How nanobody replacements change predicted binding to CutA

The target is the cation tolerance protein CutA from Acidobacteriota; the stretch shown may be one domain of it.

Target sequence: MGADTDFIIVLTTFPIDGDADRLATALVDERLAACVNVLPPMRSIYAWKGATEQADERQLVIKTSRHRMRALETRLRELHPYDVPEFLVLSVLEGSRDYLFWVAESTK

Starting nanobody, numbered sequentially along the chain: QVQLQESGGGTVQPGGSLKLSCSAAPEITRRVYNMGWFRQAPGQEREFVAGIYLKNGYTYYADSVKGRFTISRDNAMNAVYLQMNSVKAEDTAVYYCAASTNHRARGRLSSFDYWGQGTQVTVSS

Here is the predicted structure of the unmutated complex.
């Protein structure tokens, strides 16, 4: 009944210069994430106070168990340089059994 | 009205050190999430030097100054500093303090809302 919704992907962006690996390492070491992908540099285009702004950032893709979500959010806000960091949660509808088992074991 | 004010500019020899200060009006410090330094040499565009996110003190730098300059702040977050070490002739410029109400801002000129009047730094042999 909840097994397919027991896993999540969390999206968060990070400023371009370098410390994303430190955040990612902390989240994995603290068992708040099984894996964090640190994607290549990208340009973010967004609205701010009625104008179009841009930033050079990296997208982080975090794979974890749903039961870790609130602890992950709290810890990410502590470590993240932005006052209002992106924290978008996507439910994993399905995944391979062995991969999801590994995610569960890594985030106990 | 002066919302950001720089001080500490002057003449310094190559290889020397200089510390710049920027004070922010109290109404500014409650609105901004990011402060930094830009500089402008004669005939060039204003360029980013260093910045600091006020939430947690995370710092970021232009490649040309990494390892030589350090940005810092006081605990009350009313002032930021730029410690300039191992200065070079190419560091000669007017240095501007800047602040941003955008918590995602980085070293783009258009992302900063408040500016000081500038302080001259001259590196002369």
């Amino acid at each position: 009944m909840g097994a397919d919704t027991d896993f999540i992907i969390v999206l968060t962006t990070f400023p371009i210069d370098g410390d994303a690996d430190r955040l990612a390492t902390a989240l994995v070491d603290e068992r708040l994430a099984a894996c964090v992908n640190v994607l290549p540099p990208m340009r973010s285009i967004y609205a701010w106070k009625g104008a179009t702004e841009q930033a050079d950032e990296r997208q982080l893709v975090i794979k974890t168990s749903r039961h870790r979500m609130r602890a992950l959010e709290t810890r990410l806000r502590e470590l993240h340089p932005y006052d209002v960091p992106e924290f978008l949660v996507l439910s994993v509808l399905e995944g391979s059994r062995d991969y999801l088992f590994w995610v569960a074991e890594s985030t106990k | 009205q002066v919302q950001l004010q720089e001080s500490g500019g002057g003449t310094v020899q190559p290889g020397g050190s200089l510390k710049l200060s920027c004070s922010a009006a109290p109404e500014i410090t409650r609105r901004v999430y990011n402060m930094g330094w830009f500089r402008q040499a004669p005939g060039q565009e204003r360029e980013f030097v260093a910045g600091i996110y006020l939430k947690n003190g995370y710092t970021y730098y232009a490649d040309s100054v990494k390892g030589r300059f350090t940005i810092s702040r006081d605990n009350a977050m009313n002032a930021v500093y730029l410690q300039m070490n191992s200065v070079k002739a190419e560091d000669t410029a007017v240095y501007y303090c800047a602040a941003s109400t955008n918590h995602r801002a980085r070293g783009r000129l258009s992302s900063f809302d408040y500016w000081g009047q500038g302080t001259q730094v001259t590196v002369s042999s």

Every structure and every binding effect described here comes from computation, and none has been measured.

The first variant makes two replacements in the starting nanobody, N34V in CDR1 and H103Q in CDR3. N34 has no lasting contact with the target, while H103 rests against the target's W48, D83 and V84. What happens when both change? Predicted binding is improved, and this variant becomes the current lead. V34 still touches nothing on the target. Q103 lies against Y82 and V84, and its side chain hydrogen-bonds to the backbone of D83 and V84. That polar reach may help, but the two replacements came together, so neither can be credited alone.

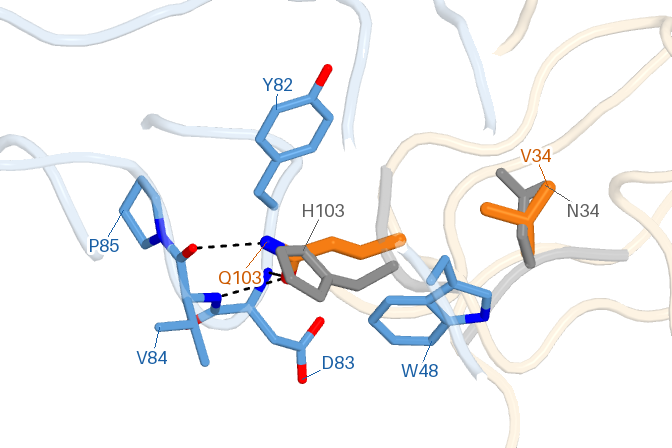
Close-up of N34V and H103Q with the target's W48, Y82, D83, V84 and P85, the old side chains in gray, the new ones in orange and the target's residues in blue. The close-ups each come from a single predicted structure, whose polar contacts are dashed; the discussion ignores those that don't recur across predictions.

The next variant makes one replacement in CDR3, R106Q. In the current lead, R106 forms a salt bridge with the target's D17, lies against I16, and hydrogen-bonds through its side chain to the backbone of D56. Does a neutral side chain do better or worse here? Predicted binding is greatly improved, and Q106 is carried forward. The glutamine gives up the salt bridge, keeps the hydrogen bond to D56 and settles against A55 and D56. A likely reading is that a close fit of this shorter, uncharged side chain is worth more than the charge pairing with D17.

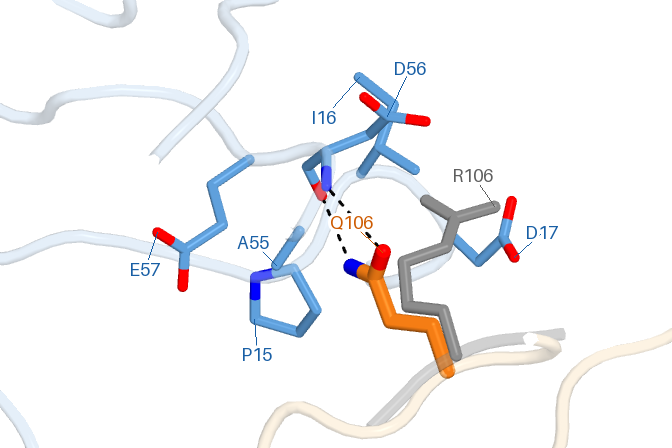
Close-up of R106Q with the target's P15, I16, D17, A55, D56 and E57.

Now Y33R in CDR1 is paired with Q103H in CDR3, which brings back the original histidine. Y33 lies against the target's D83; Q103 touches Y82 and V84 and bonds to the backbone of D83 and V84. Can a positive charge facing D83 lift the design? Predicted binding is essentially unchanged, so the current lead stays. R33 does form a salt bridge with D83, and H103 spreads over W48, Y82, D83 and V84. Elsewhere, though, N102 loses its hydrogen bond to E53 and the binder's D113 loses its salt bridge with K49, which may offset the gain.

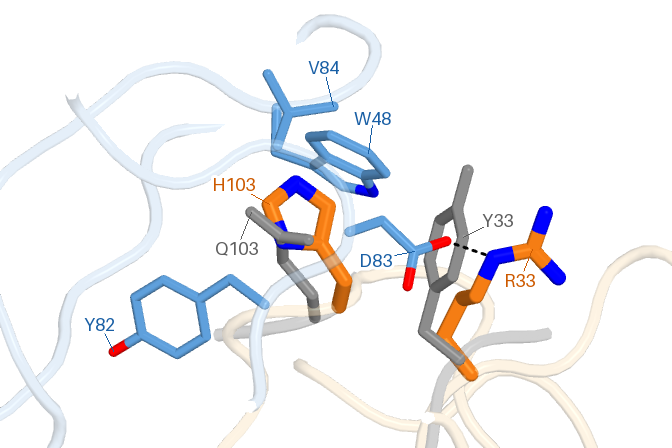
Close-up of Y33R and Q103H with the target's W48, Y82, D83 and V84.

Another variant joins V34T in CDR1 to Q103Y in CDR3. V34 has no lasting target contact, and Q103 holds the contacts just described. Would a large aromatic side chain at 103 be an advantage? There is no real change in predicted binding, and the current lead is kept. T34 stays out of contact. Y103 covers W48, Y82, D83 and V84 and keeps a side-chain hydrogen bond to the backbone of V84 only. Broader aromatic contact seems to be balanced by lost polar contacts, including N102 to E53 and D113 to K49.

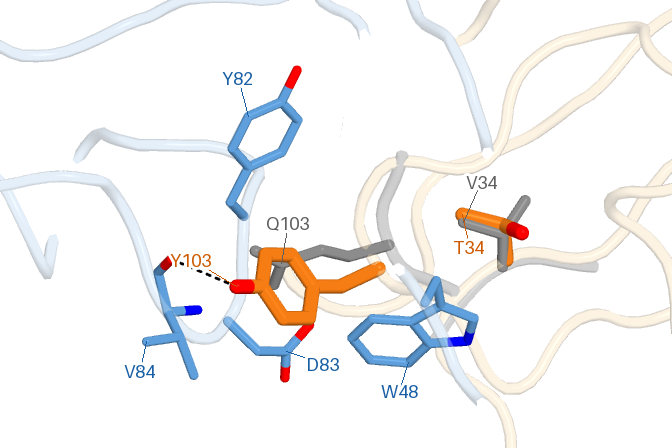
Close-up of V34T and Q103Y with the target's W48, Y82, D83 and V84.

Y60L in CDR2 and S111R in CDR3 are tried together. Y60 lies against the target's D17, and S111 hydrogen-bonds to E53. Does an arginine beside an acidic residue pay off? Here predicted binding is reduced, and the variant is set aside. L60 still touches D17. R111 gains a salt bridge with E53 and a side-chain hydrogen bond to the backbone of Q54, but N102 loses its bond to E53, and Q103 and Q106 lose contact with V84 and D56. The bulky arginine may crowd its neighbors, although the leucine could share the blame.

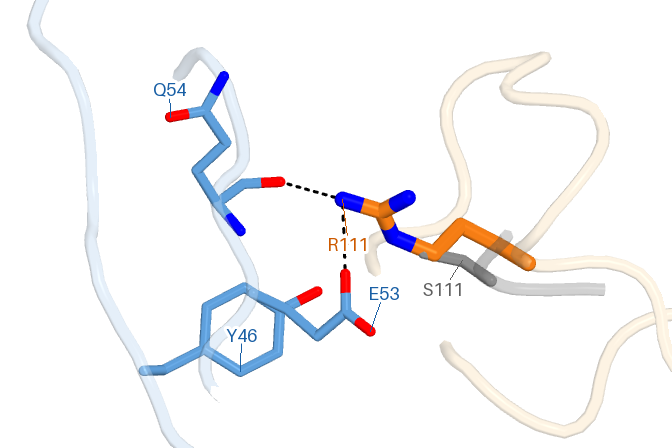
Close-up of S111R with the target's Y46, E53 and Q54.

Two small replacements in CDR3 follow, T101S and S111T. T101 hydrogen-bonds to the target's K49 and S111 to E53. How much do such modest swaps matter? Predicted binding is about the same, so the current lead remains. S101 only grazes W48 and K49, while T111 rests against E53 without its hydrogen bond. R108 now pairs with E53, and S110 bonds to it. Those new polar links to E53 may make up for the ones lost.

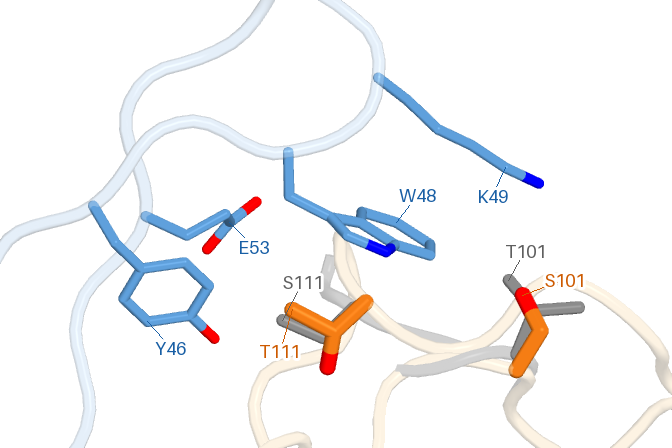
Close-up of T101S and S111T with the target's Y46, W48, K49 and E53.

T101E, also in CDR3, is tested by itself. T101 hydrogen-bonds to the target's K49, a positively charged residue. Is a negative charge a better partner? Predicted binding is unchanged within the doubt of the comparison, and T101 stays. E101 makes the expected salt bridge with K49, while Q103 loses its contact with V84. The charges match, yet this salt bridge seems to offer little beyond the hydrogen bond it replaces.

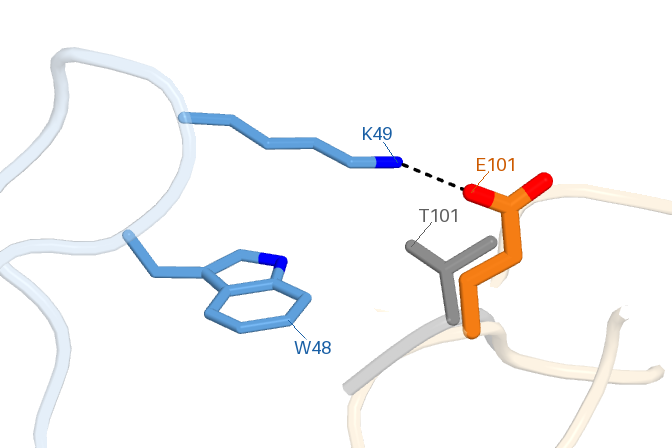
Close-up of T101E with the target's W48 and K49.

Two CDR2 tyrosines change in the next variant, through Y53T and Y60F. Y53 lies over the target's P15, P81 and Y82, and Y60 against D17. Can the loop spare this much tyrosine? Predicted binding is reduced, and neither replacement is kept. F60 still rests against D17, but T53 merely grazes P81, and N102 loses its hydrogen bond to E53. Threonine is probably too small to cover the prolines as tyrosine does, though the paired change leaves some doubt.

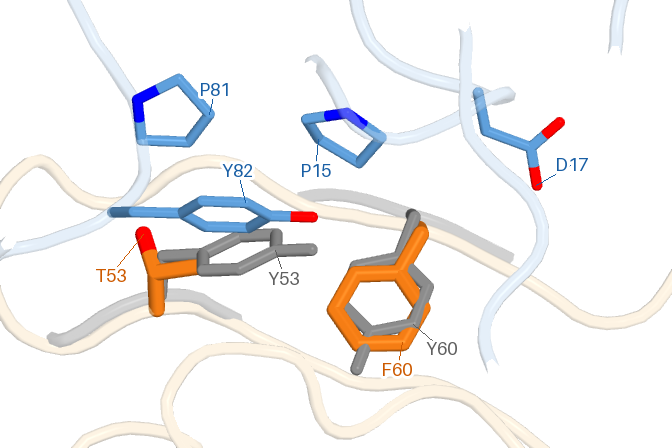
Close-up of Y53T and Y60F with the target's P15, D17, P81 and Y82.

Two other tyrosines become serines, Y33S in CDR1 and Y58S in CDR2. In the current lead, Y33 lies against the target's D83, and Y58 against F14, G18 and P81. What follows from trimming both? Predicted binding is improved, and this variant becomes the current lead, with S33 and S58 carried forward. S33 hydrogen-bonds to D83, S58 has only a slight touch on P81, and R104 now reaches A55. The small polar serine may suit acidic D83, but the contacts do not explain why losing Y58 does no harm, and the two effects cannot be separated.

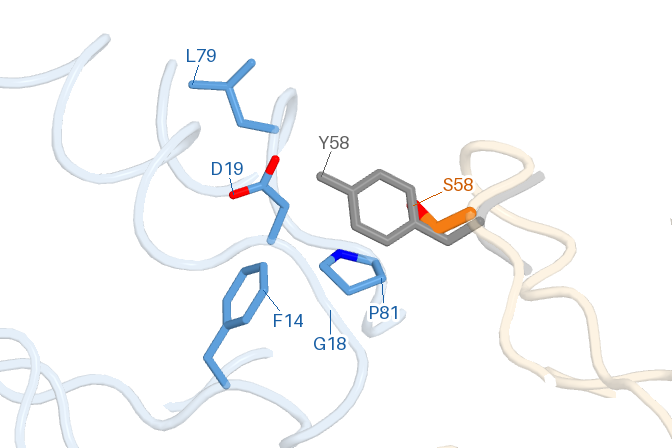
Close-up of Y58S with the target's F14, G18, D19, L79 and P81.

K55M in CDR2 is combined with Q103E in CDR3. The side chain of K55 hydrogen-bonds to the backbone of the target's R77, H80 and Y82 and lies against Y82; Q103 touches Y82 and V84 and bonds to the backbone of D83 and V84. Can a greasy residue and an acid take over? Predicted binding is reduced, and the current lead stands. M55 rests on P81, Y82 and D83 without the hydrogen bonds. E103 keeps its backbone bonds but sits near D83, which has the same charge. Lost polar anchoring or charge repulsion could each account for the drop.

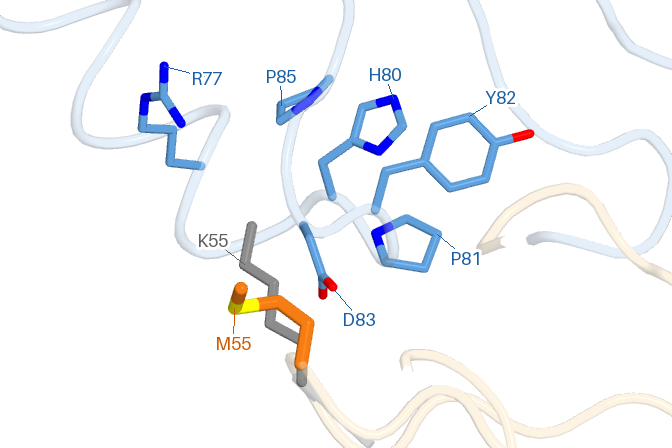
Close-up of K55M with the target's R77, H80, P81, Y82, D83 and P85.

Y53M in CDR2 and S111R in CDR3 arrive together. Y53 covers the target's P15, P81 and Y82, and S111 hydrogen-bonds to E53. Is a long, flexible, greasy side chain a fair substitute for the tyrosine? Predicted binding is reduced, so both original residues stay. M53 keeps P81 and Y82 but loses P15. R111 forms a salt bridge with E53 and touches W48, while N102 loses its bond to E53 and Q106 its contact with D56. The shared cause may be disturbed neighbors, but the pair cannot be untangled.

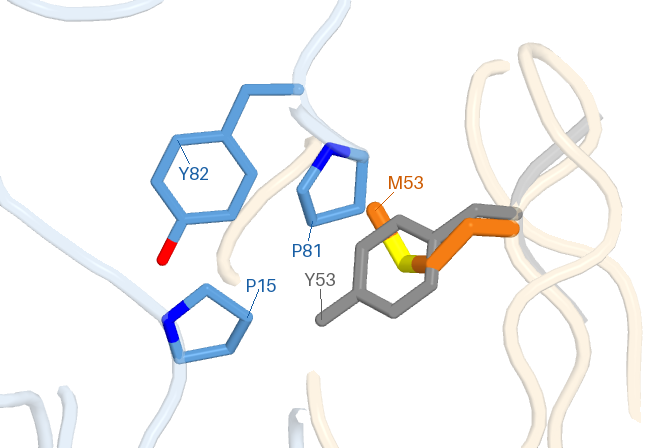
Close-up of Y53M with the target's P15, P81 and Y82.

A single CDR3 replacement, R108S, comes next. R108 hydrogen-bonds to the target's Y46, forms a salt bridge with E53, and bonds through its side chain to the backbone of Q54. How much rests on this arginine? Without it, predicted binding is reduced, and R108 is retained. S108 has no lasting contact with the target. N102 and S111 also lose their hydrogen bonds to E53, and D113 its salt bridge with K49. Serine is likely too short, and lacks the charge, to replace what arginine does beside acidic E53.

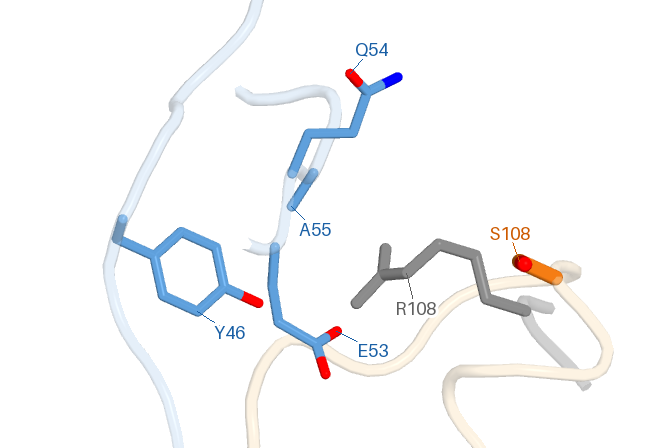
Close-up of R108S with the target's Y46, E53, Q54 and A55.

The next variant returns to position 106 in CDR3 with Q106H alone. Q106 lies against the target's A55 and D56, and its side chain hydrogen-bonds to the backbone of D56. Will histidine, also polar, serve as well? It does not: predicted binding is reduced, and the glutamine stays. H106 makes only light contact with I16 and D17. The likely cost is the loss of everything Q106 held at A55 and D56.

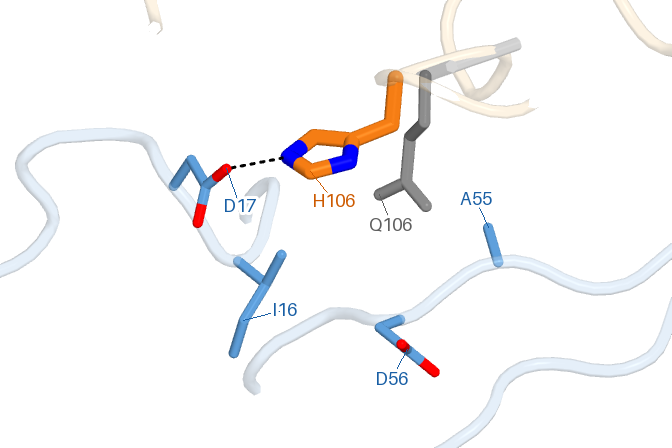
Close-up of Q106H with the target's I16, D17, A55 and D56.

V32E in CDR1 is joined to Q106K in CDR3. V32 just grazes the target's D83, and Q106 has the A55 and D56 contacts described above. Could a lysine exploit the acidic residues nearby? Predicted binding is greatly reduced, and the current lead is unaltered. K106 forms a salt bridge with D17 but gives up A55 and D56. E32 still grazes D83, now with a matching negative charge, and R104 trades Y82 for contact with E57. Repulsion at D83 and the lost glutamine contacts may both contribute, in unknown shares.

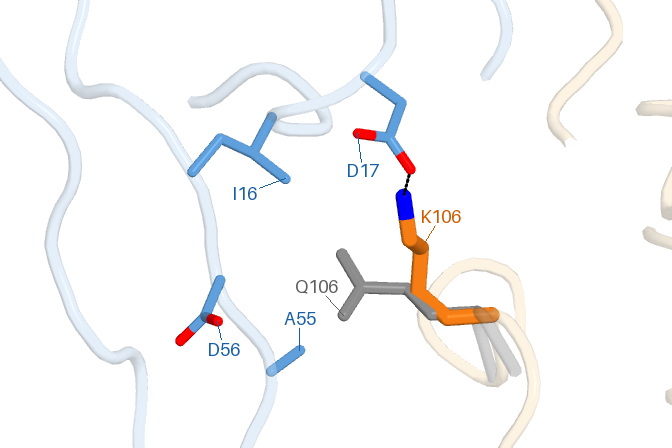
Close-up of Q106K with the target's I16, D17, A55 and D56.

Next come N56S in CDR2 and T101Y in CDR3. The side chain of N56 hydrogen-bonds to the backbone of the target's L79 and lies against P81, while T101 bonds to K49. Does it matter which polar residue sits at 56, or how large 101 is? Predicted binding is reduced, and neither change is adopted. S56 bonds to the backbone of P81 instead, and Y101 lies against K49. The larger loss is next door, where K55 gives up its hydrogen bonds to R77, H80 and Y82. That probably weakens the CDR2 anchoring, whichever replacement is behind it.

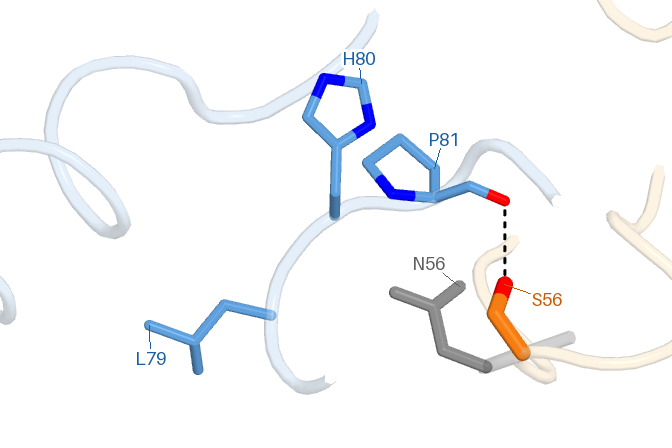
Close-up of N56S with the target's L79, H80 and P81.

Y60G in CDR2 is paired with R108K in CDR3. Y60 rests against the target's D17; R108 holds Y46, E53 and the backbone of Q54. Is a positive charge at 108 enough, whatever its shape? Predicted binding is reduced, and the current lead is kept. G60 touches nothing. K108 keeps only the side-chain hydrogen bond to the backbone of Q54, losing Y46 and the salt bridge with E53. Lysine has fewer hydrogen-bonding groups than arginine, which may explain part of the drop, with the missing tyrosine a possible partner.

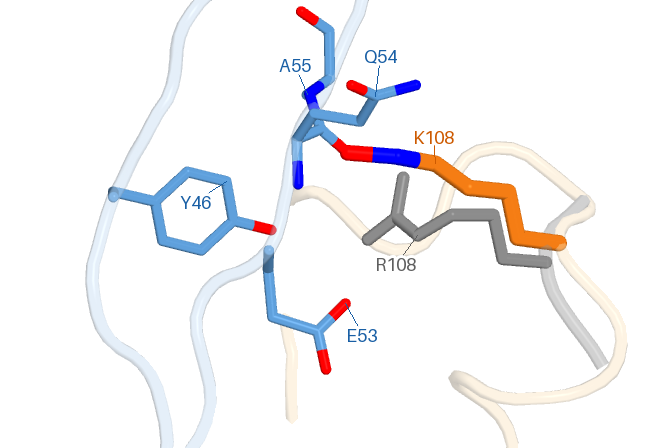
Close-up of R108K with the target's Y46, E53, Q54 and A55.

Y53I in CDR2 and S111K in CDR3 are tried at once. Y53 covers the target's P15, P81 and Y82, and S111 hydrogen-bonds to E53. Can a compact greasy residue and a new positive charge make up for them? Predicted binding is greatly reduced, and the variant is dropped. I53 reaches only P81. K111 lies against E53 and bonds to the backbone of Q54 without forming a salt bridge, while N102 loses E53 and Q106 loses D56. The smaller, non-aromatic side chain at 53 is a plausible cause, but not an isolated one.

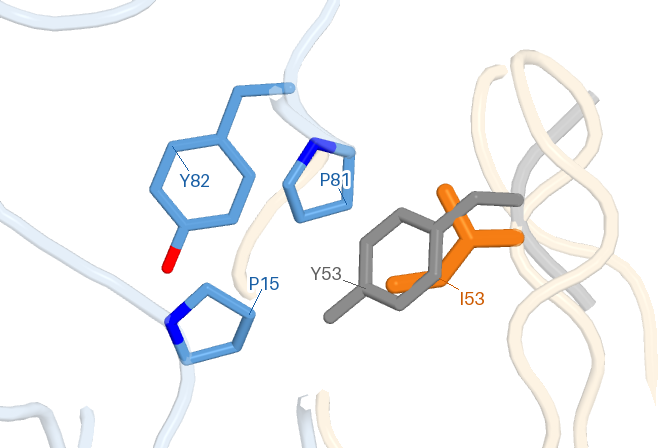
Close-up of Y53I with the target's P15, P81 and Y82.

R104L changes one CDR3 residue. R104 lies against the target's Y46, A55 and Y82 and forms a salt bridge with E57. Is its value in the greasy contact or in the charge? Predicted binding is reduced, so R104 is kept. L104 still rests on Y46 and Y82 but loses A55 and the salt bridge. Since much of the greasy contact survives, the missing charge opposite E57 is the likelier reason.

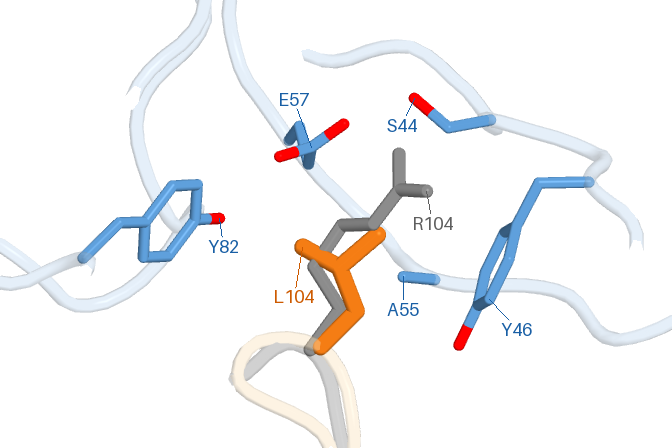
Close-up of R104L with the target's S44, Y46, A55, E57 and Y82.

N102F, also in CDR3, is made alone. N102 hydrogen-bonds to the target's Y46 and E53 and lies against W48. With two aromatic residues close by, is phenylalanine a good match? Predicted binding is reduced, and N102 remains. F102 rests on Y46 and W48 but can form no side-chain hydrogen bonds, and S111 loses its own bond to E53. Aromatic contact apparently does not repay the lost polar links.

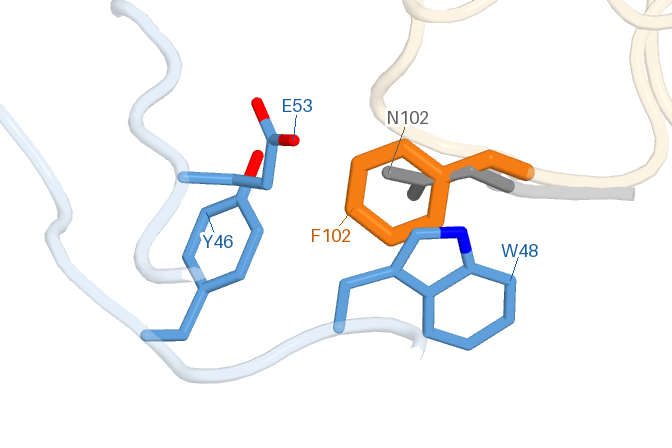
Close-up of N102F with the target's Y46, W48 and E53.

The best design overall is therefore the current lead that took in Y33S and Y58S. It differs from the starting nanobody by N34V, H103Q, R106Q, Y33S and Y58S, and its predicted binding is greatly improved over the start.

Final design: QVQLQESGGGTVQPGGSLKLSCSAAPEITRRVSVMGWFRQAPGQEREFVAGIYLKNGSTYYADSVKGRFTISRDNAMNAVYLQMNSVKAEDTAVYYCAASTNQRAQGRLSSFDYWGQGTQVTVSS

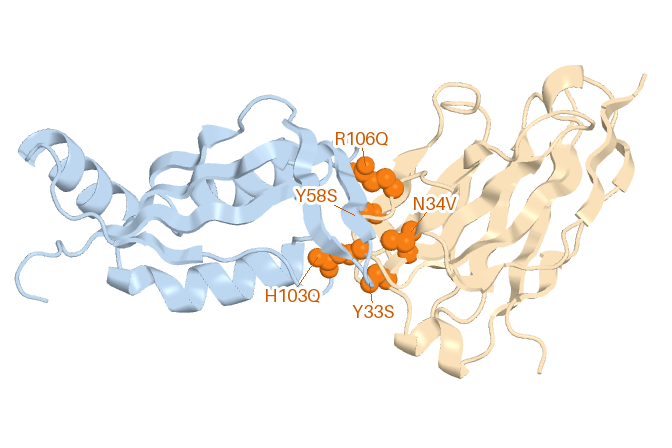
The whole final complex, with the target in pale blue, the binder in pale orange and the side chains that differ from the start as orange spheres.

What does this target want from a binder? The predictions favor a polar, well-fitted CDR3 against the strand residues from Y46 to E57. The clearest lessons come from replacements made alone. Position 108 wants arginine for Y46, E53 and Q54, and 104 wants arginine for E57. Position 102 wants asparagine, whose hydrogen bonds outdo a greasy aromatic. Position 106 wants a neutral glutamine against A55 and D56; arginine and histidine both do worse there, and lysine also fares badly, though in a pair.

In CDR2, the predictions favor tyrosine at 53 over P15, P81 and Y82, since threonine, methionine and isoleucine all accompany losses. They also favor lysine at 55 and asparagine at 56, which bond to the target's backbone, and tyrosine at 60. All of this evidence comes from paired replacements, so it is less certain. Small serines at 33 and 58 are favored as a pair.

Some positions are forgiving. Position 101 accepts glutamate alone, and serine in a pair, with little change. Position 103 tolerates histidine or tyrosine in pairs, but glutamate near D83 is best avoided. At 111, a small serine or threonine looks safer than arginine or lysine, despite acidic E53 nearby. The broad caution is that an opposite charge is not enough: a new salt bridge helps little if it costs a close fit or disturbs the hydrogen bonds around it.